The target is the TIR-like domain of a Thoeris ThsB protein from Pseudomonadota, part of a bacterial defence system against phages. The site lies in its C-terminal portion, where a short strand is flanked by loops and helices.

Target sequence: MSLHQVHVFISHSWTYSGHYKTISSWIFDNNWRFGQAVVDFRNYSVPETNPILDAPNDKMLKEAIHRQIARSHVIVIPTGMYTHYSKWIGKEIDGSVQFGKPILAVNLRGAQRTASVVGRAASDFVAWNSSSVVTGIWNLYNQ

The starting binder is a 113-residue nanobody (VHH): DVQLQASGGGSVQAGGSLRLSCVASQNISDFDVMGWYRQVPGSQRERVALILISGSTNAGSVEGRFTISRDNAKNSIYLQMNNLKPEDSAVYYCRAISDDDYWGQGTQVTVSS

The two are predicted to dock like this:
């Protein structure tokens, strides 16, 4: 039996958090094991209550996102409603590339434009379900 | 019910080429993502190449030797594999993603030195 702490950044829009809450509950509200590995997933997303999320300028938002990505092992980006993500997704992709963090894209039906942008940067894609998402994170962590 | 049929595997000498095909039981425009993975016994499946069906072609590359493509009229995707090496030997699976993950049965590629 081995113990692993895995830092996960989940992309989300503060104006629509249903996708974030679902993925967050799949990853963090369950006990996960992969063979002999016991995995403690830790949430390194930008928290809803962080005052920087109400920041009035683009630089403060970018710095907050990049700080959390730099501390993360795997970046999870749903291919959800692009217009709610537009100023966040660009910064998250740029930060992930800058800090060499793998991106797991989580496929949402009908999000074709977001899927294209994320797919160019993503290390892998998974379907929208708990086992696919959590297994995808574990696989990217171990690469 | 989605079915993916992979074919085109076989034995080839190092430096050779193979073209894998994956035919879907439905119009591939109904998927968001398709791609190829490979697996040797005892290892995890490894991503080889992905393509966004609605968007531009995203050819995956193993050192620039493999190219993914699609043919919507034939409900198919392809993997052109050039300059094959013994370490490319594996079972190759095609995959499709929409509201769920779908996997083909796989096709064996064996590269001899």
């Amino acid at each position: 039996m081995s113990l692993h702490q895995v830092h996960v950044f989940i992309s989300h829009s503060w104006t629509y958090s249903g996708h974030y809450k679902t993925i967050s509950s799949w990853i963090f509200d369950n006990n996960w094991r992969f063979g002999q590995a016991v995995v403690d997933f830790r949430n390194y997303s930008v928290p809803e209550t962080n005052p920087i999320l109400d920041a009035p300028n683009d630089k403060m938002l970018k710095e907050a996102i990049h700080r959390q990505i730099a501390r993360s092992h795997v970046i999870v980006i749903p291919t959800g409603m692009y217009t709610h993500y537009s100023k966040w997704i660009g910064k998250e992709i740029d930060g992930s590339v800058q800090f060499g963090k793998p991106i797991l894209a989580v496929n949402l039906r009908g999000a074709q434009r977001t899927a294209s942008v994320v797919g160019r940067a993503a290390s892998d894609f998974v379907a929208w379900n708990s086992s696919s998402v959590v297994t995808g994170i574990w696989n990217l962590y171990n690469q | 019910d989605v079915q993916l049929q992979a074919s085109g595997g076989g034995s080839v000498q190092a430096g050779g080429s193979l073209r894998l095909s994956c035919v879907a039981s439905q119009n591939i425009s109904d998927f968001d993502v398709m791609g190829w993975y490979r697996q040797v016994p005892g290892s995890q499946r490894e991503r080889v190449a992905l393509i966004l069906i609605s968007g531009s072609t995203n050819a995956g590359s193993v050192e620039g030797r493999f190219t993914i493509s699609r043919d919507n009229a034939k409900n198919s995707i392809y993997l052109q594999m050039n300059n094959l090496k013994p370490e490319d030997s594996a079972v190759y699976y095609c995959r499709a993603i929409s509201d769920d993950d779908y996997w083909g049965q796989g096709t064996q590629v064996t590269v001899s030195s």

Residues are numbered sequentially along each chain, not by an antibody scheme. All structures and effects here are computed, and no binding has been measured. Mutations are always in the binder, and each mutant is built on, and compared with, the best design so far.

The first mutant combines R95P, D99I and D101N in CDR3. R95 forms a salt bridge with target D124 and hydrogen bonds to the F125 backbone, while D99 rests against target R109 and D101 hydrogen bonds to target S132. The mutant is predicted to bind far worse, with no reliable placement on the target. Proline cannot replace arginine's bonds, though the other mutations may also contribute.

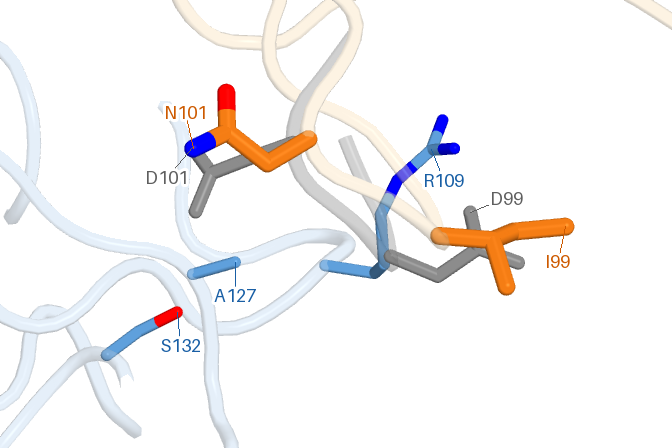
D99I and D101N overlaid on the earlier pose near target R109, A127 and S132, with old side chains gray, new ones orange and target residues blue. Dashes in these pictures mark polar contacts in a single prediction; the text follows the consensus of the predictions, so the two can differ.

L50F, S98F and D100E come next. L50 in CDR2 lies against target F125; in CDR3, S98 touches target R109 and bonds through its backbone to N107, and D100 grazes target A127 and N129. This combination ranks worse, and its binding mode is uncertain. Either phenylalanine might crowd the interface.

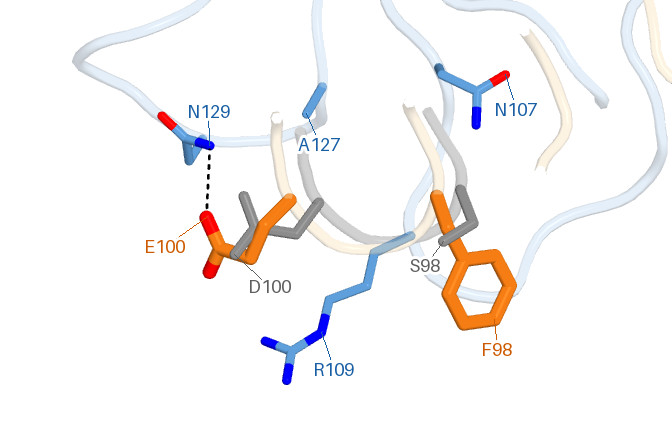
S98F and D100E with target N107, R109, A127 and N129.

L52A shortens a CDR2 leucine that sits against target S116 and F125. It is predicted to be strongly deleterious, leaving no convincing complex. Alanine is probably too short to cover the F125 ring.

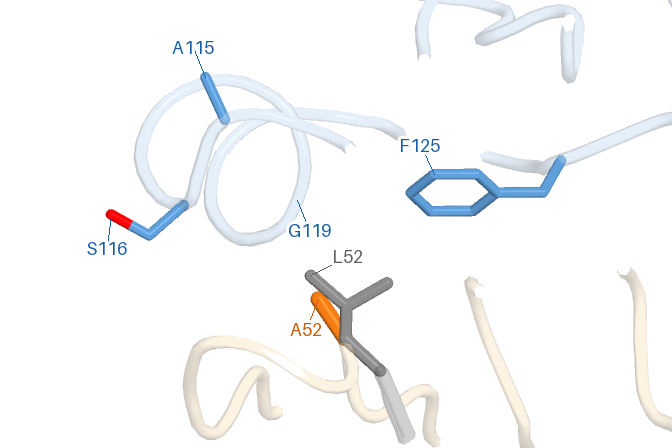
L52A with target A115, S116, G119 and F125.

D32G removes a CDR1 side chain that hydrogen bonds to target N107 and Q112 and forms a salt bridge with R109. The mutant ranks worse and cannot be docked with confidence. Losing the carboxylate that joins these polar partners is the likely cause.

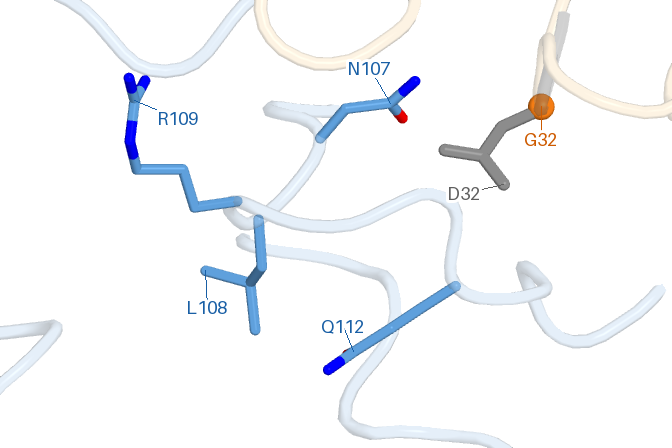
D32G with target N107, L108, R109 and Q112.

D101E lengthens the CDR3 acid that hydrogen bonds to target S132. The mutation is predicted to be beneficial and is carried forward. E101 instead lies against target A127 and bonds to its backbone, suggesting that the extra methylene lets the same charge reach a better partner.

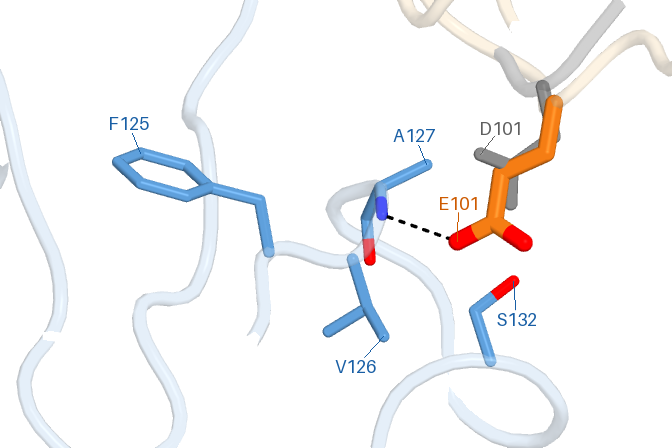
D101E with target F125, V126, A127 and S132.

T57N and S98Y change a CDR2 residue that grazes target S116 and the CDR3 serine beside target R109. Predicted binding is worse. N57 has no persistent contact, Y98 only brushes target N107 and R109, and binder D30 and D32 lose their bonds to R109. The ring may disturb that cluster, but its effect is not isolated.

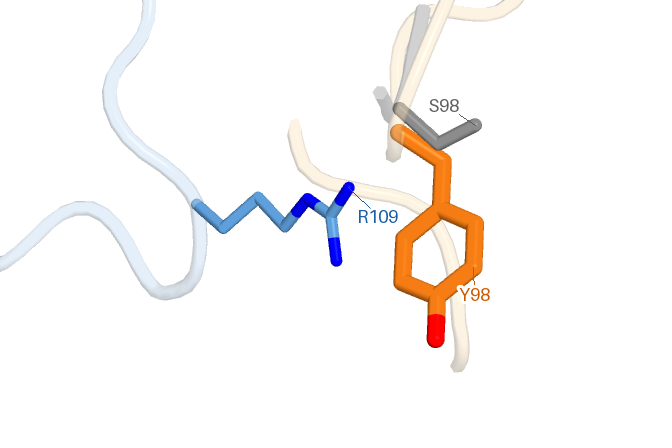
S98Y with target R109.

D32F puts an aromatic ring in place of the acid bonded to target N107 and R109. This ranks far worse, without a dependable pose. As with glycine, the charge pairing is gone, and hydrophobic bulk appears to be no substitute.

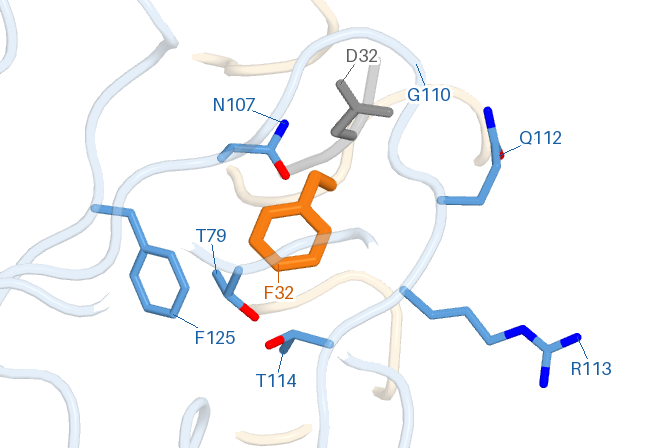
D32F with target residues including N107, Q112, T114 and F125.

D30H, F31R and S98N all surround target R109: in CDR1, D30 bonds to it through its backbone and F31 grazes it, while S98 leans on it. The mutant is predicted to bind worse. H30 and R31 make no lasting contact, and N98 only skims the target. Binder D32 trades its salt bridge for a hydrogen bond to target T114, and binder N58 gains bonds to the target backbone. These apparently do not make up for releasing R109.

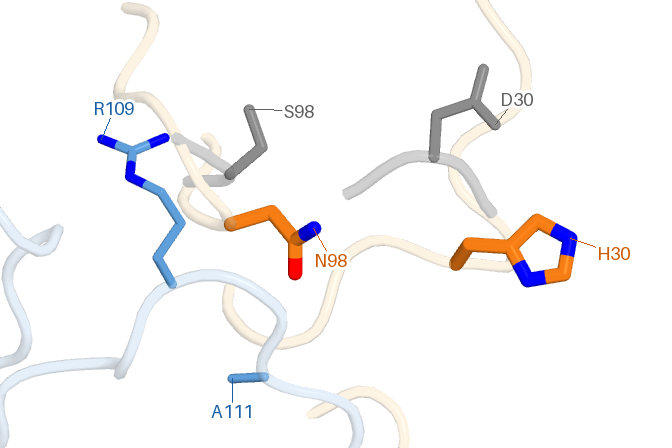
S98N and D30H with target R109 and A111.

S98T adds a methyl group to the serine beside target R109. It is predicted to be neutral and is not kept. T98 still touches R109 and bonds through its backbone to target N107, so the extra methyl seems to be tolerated without adding much.

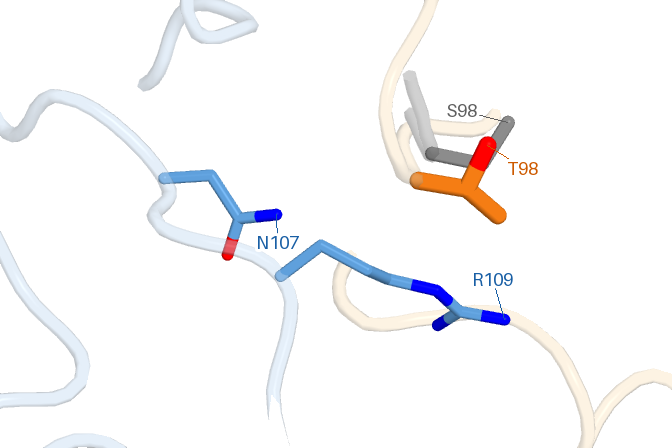
S98T with target N107 and R109.

L52G strips away the leucine side chain, which now contacts target T114 and F125. The result ranks far worse, and no clear binding mode emerges. As with alanine, lost nonpolar packing is the likely reason.

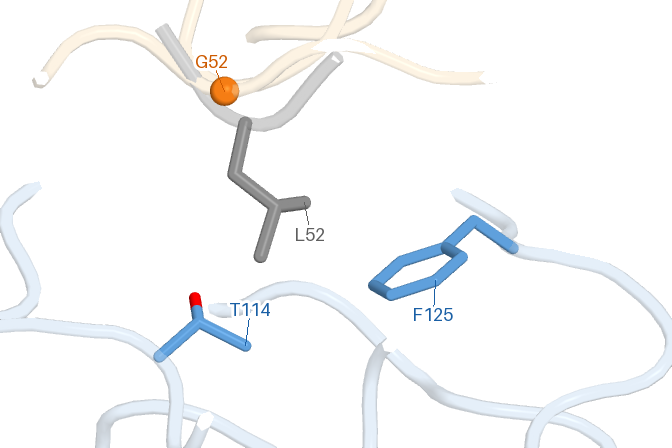
L52G overlaid on the earlier pose, with target T114 and F125.

D32F, D99S and E101G together replace the acids facing target N107, R109 and A127. The combination is predicted to be strongly deleterious, and its placement is unreliable. D32F does comparable damage alone, so little can be learned about the other mutations.

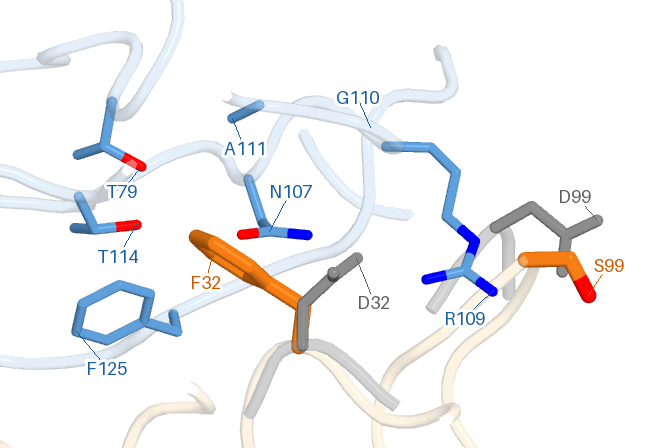
D32F and D99S overlaid on the earlier pose, with target residues including N107, R109 and F125.

L52N sets a polar side chain of roughly leucine's size against target T114 and F125. Predicted binding is far worse, with no trustworthy complex. Together with alanine and glycine, this suggests that the position needs both bulk and hydrophobicity.

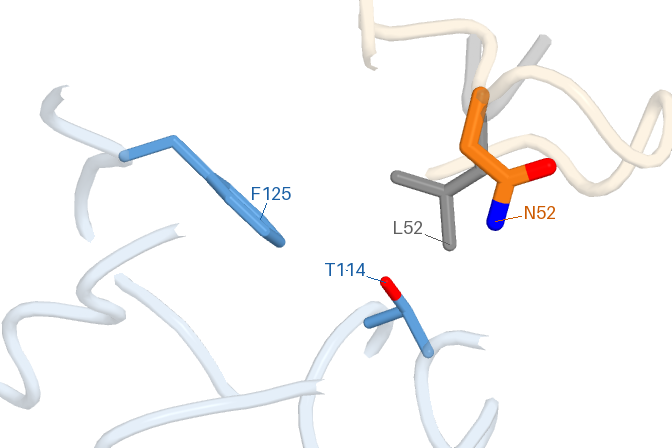
L52N overlaid on the earlier pose, with target T114 and F125.

D30Q, L52A and I97T alter the backbone partner of target R109, the leucine on target F125, and a CDR3 isoleucine spanning target N107, F125, V126 and A127. The mutant ranks far worse and has no well-defined pose. L52A could explain this by itself.

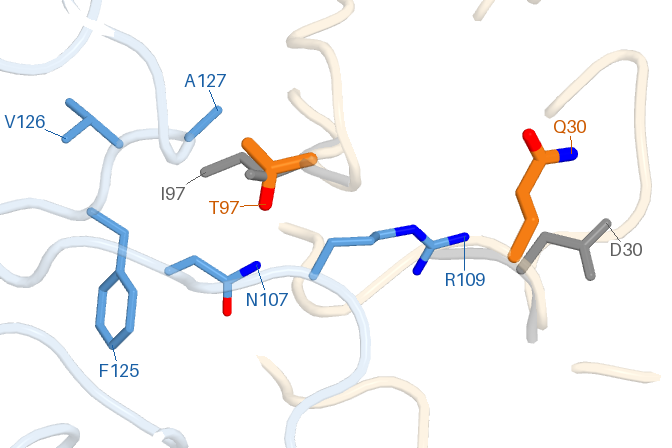
I97T and D30Q overlaid on the earlier pose, with target N107, R109, F125, V126 and A127.

T57V and R95Y replace the threonine near target S116 and the arginine bonded to target D124 and F125. The pair is predicted to bind far worse, and the docking is uncertain. Tyrosine, like proline, cannot form the salt bridge, a plausible cause even though R95 is never mutated alone.

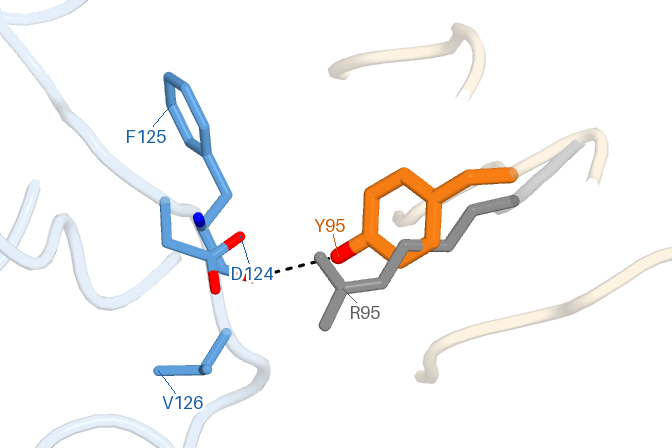
R95Y with target D124, F125 and V126.

F31K and T57S change residues that only graze the target, at R109 and S116 respectively. This mutant ranks better and becomes the best design so far. K31 has no stable contact and S57 just reaches target R120. Binder N58 gains hydrogen bonds to the backbone of target G119, R120 and A122, while framework R47 loses its bond to A122. The benefit may be indirect, through CDR2 settling against the target, and cannot be assigned to either mutation.

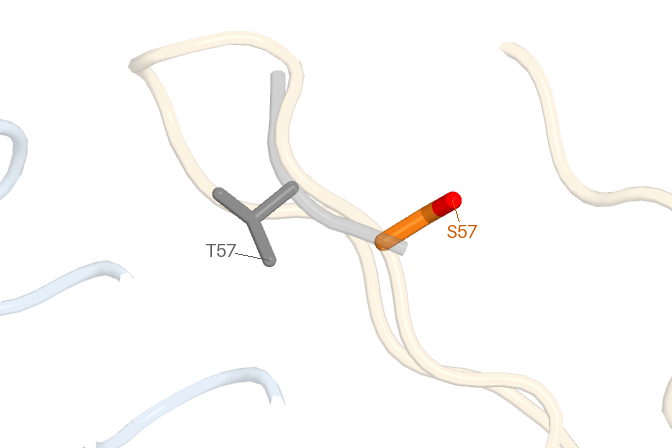
T57S, with the earlier binder overlaid on the new pose and no target residue close enough to draw.

I53N, S56I and S98K follow. In CDR2, I53 rests on target Q112 and S56 skims target S116 and R120; S98 contacts target N107 and R109. The set is predicted to be strongly deleterious, with no credible pose to show which contact gives way.

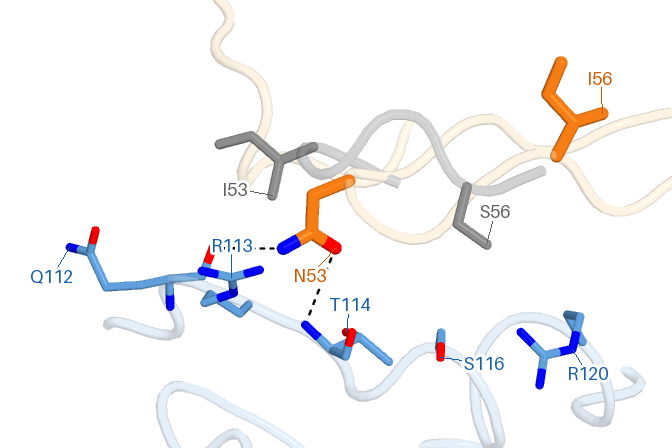
I53N and S56I with target Q112, R113, T114, S116 and R120.

K31F restores phenylalanine at a position with no stable contact, and comes with S56I and S98K at the serines near target S116 and R109. The mutant is predicted to bind better, and all three mutations are kept. F31 stays off the target, I56 packs against S116, and K98 lies along R109, which binder D99 no longer touches. The added packing by isoleucine may help. Comparison with the previous mutant points to I53N as the problem there, although position 31 also differs.

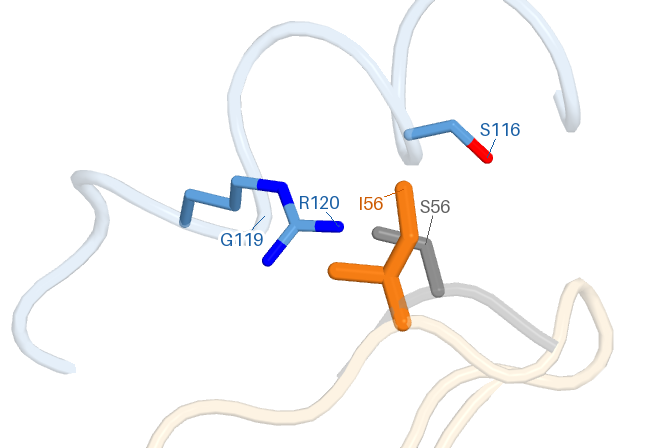
S56I with target S116, G119 and R120.

N58L, I97L and D100S replace the asparagine bonded to the backbone of target G119, R120 and A122, the isoleucine spanning target N107 and F125 to A127, and an acid now bonded to target N129. The mutant ranks far worse. L58 loses contact, L97 keeps only F125 and V126, and S100 merely brushes A127 and N129. Binder V33, L50 and I56 also lose packing, so the cost probably reflects loosening across the interface.

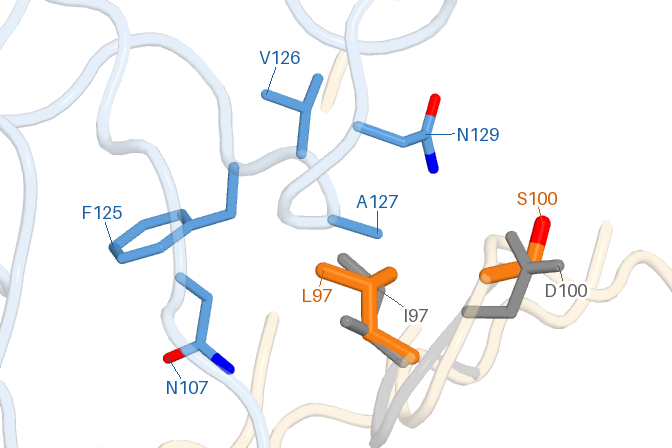
I97L and D100S with target N107, F125, V126, A127 and N129.

The best design overall carries S56I, T57S, S98K and D101E. It ranks far better than the start, and its interface is predicted with confidence.

Final sequence: DVQLQASGGGSVQAGGSLRLSCVASQNISDFDVMGWYRQVPGSQRERVALILISGISNAGSVEGRFTISRDNAKNSIYLQMNNLKPEDSAVYYCRAIKDDEYWGQGTQVTVSS

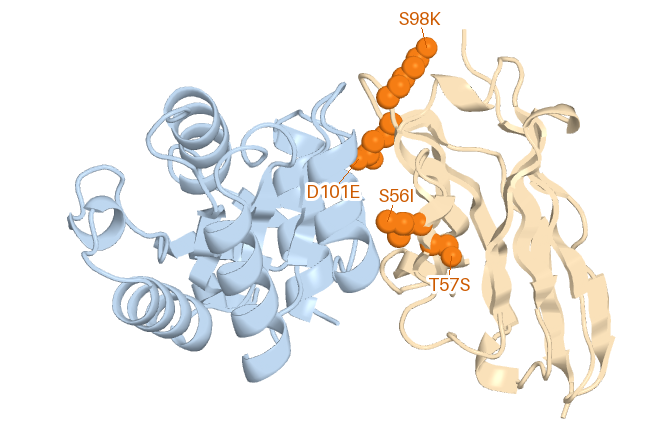
The final complex, with the target pale blue, the binder pale orange and side chains that differ from the start as orange spheres.

The predictions favor a binder that covers target F125 with nonpolar side chains (V33, L50, L52 and I97) and satisfies the charges on either side: an acid at binder position 32 for target R109 and N107, and an arginine at 95 for target D124, supported by framework Y37. The evidence is firmest for L52 and D32, which are mutated individually.

Around this core, the favored design has asparagine at 58 and glutamate at 101 bonding to exposed target backbone, aspartate at 100 bonding to target N129, and isoleucines at 53 and 56 against target Q112 and S116. Positions 31, 57 and 98 allow some variation, although mutants with aromatics at 98 rank worse. The predictions argue against small or polar residues at 52, removing the charge at 32 or 95, and changes that pull the loops away from target R109.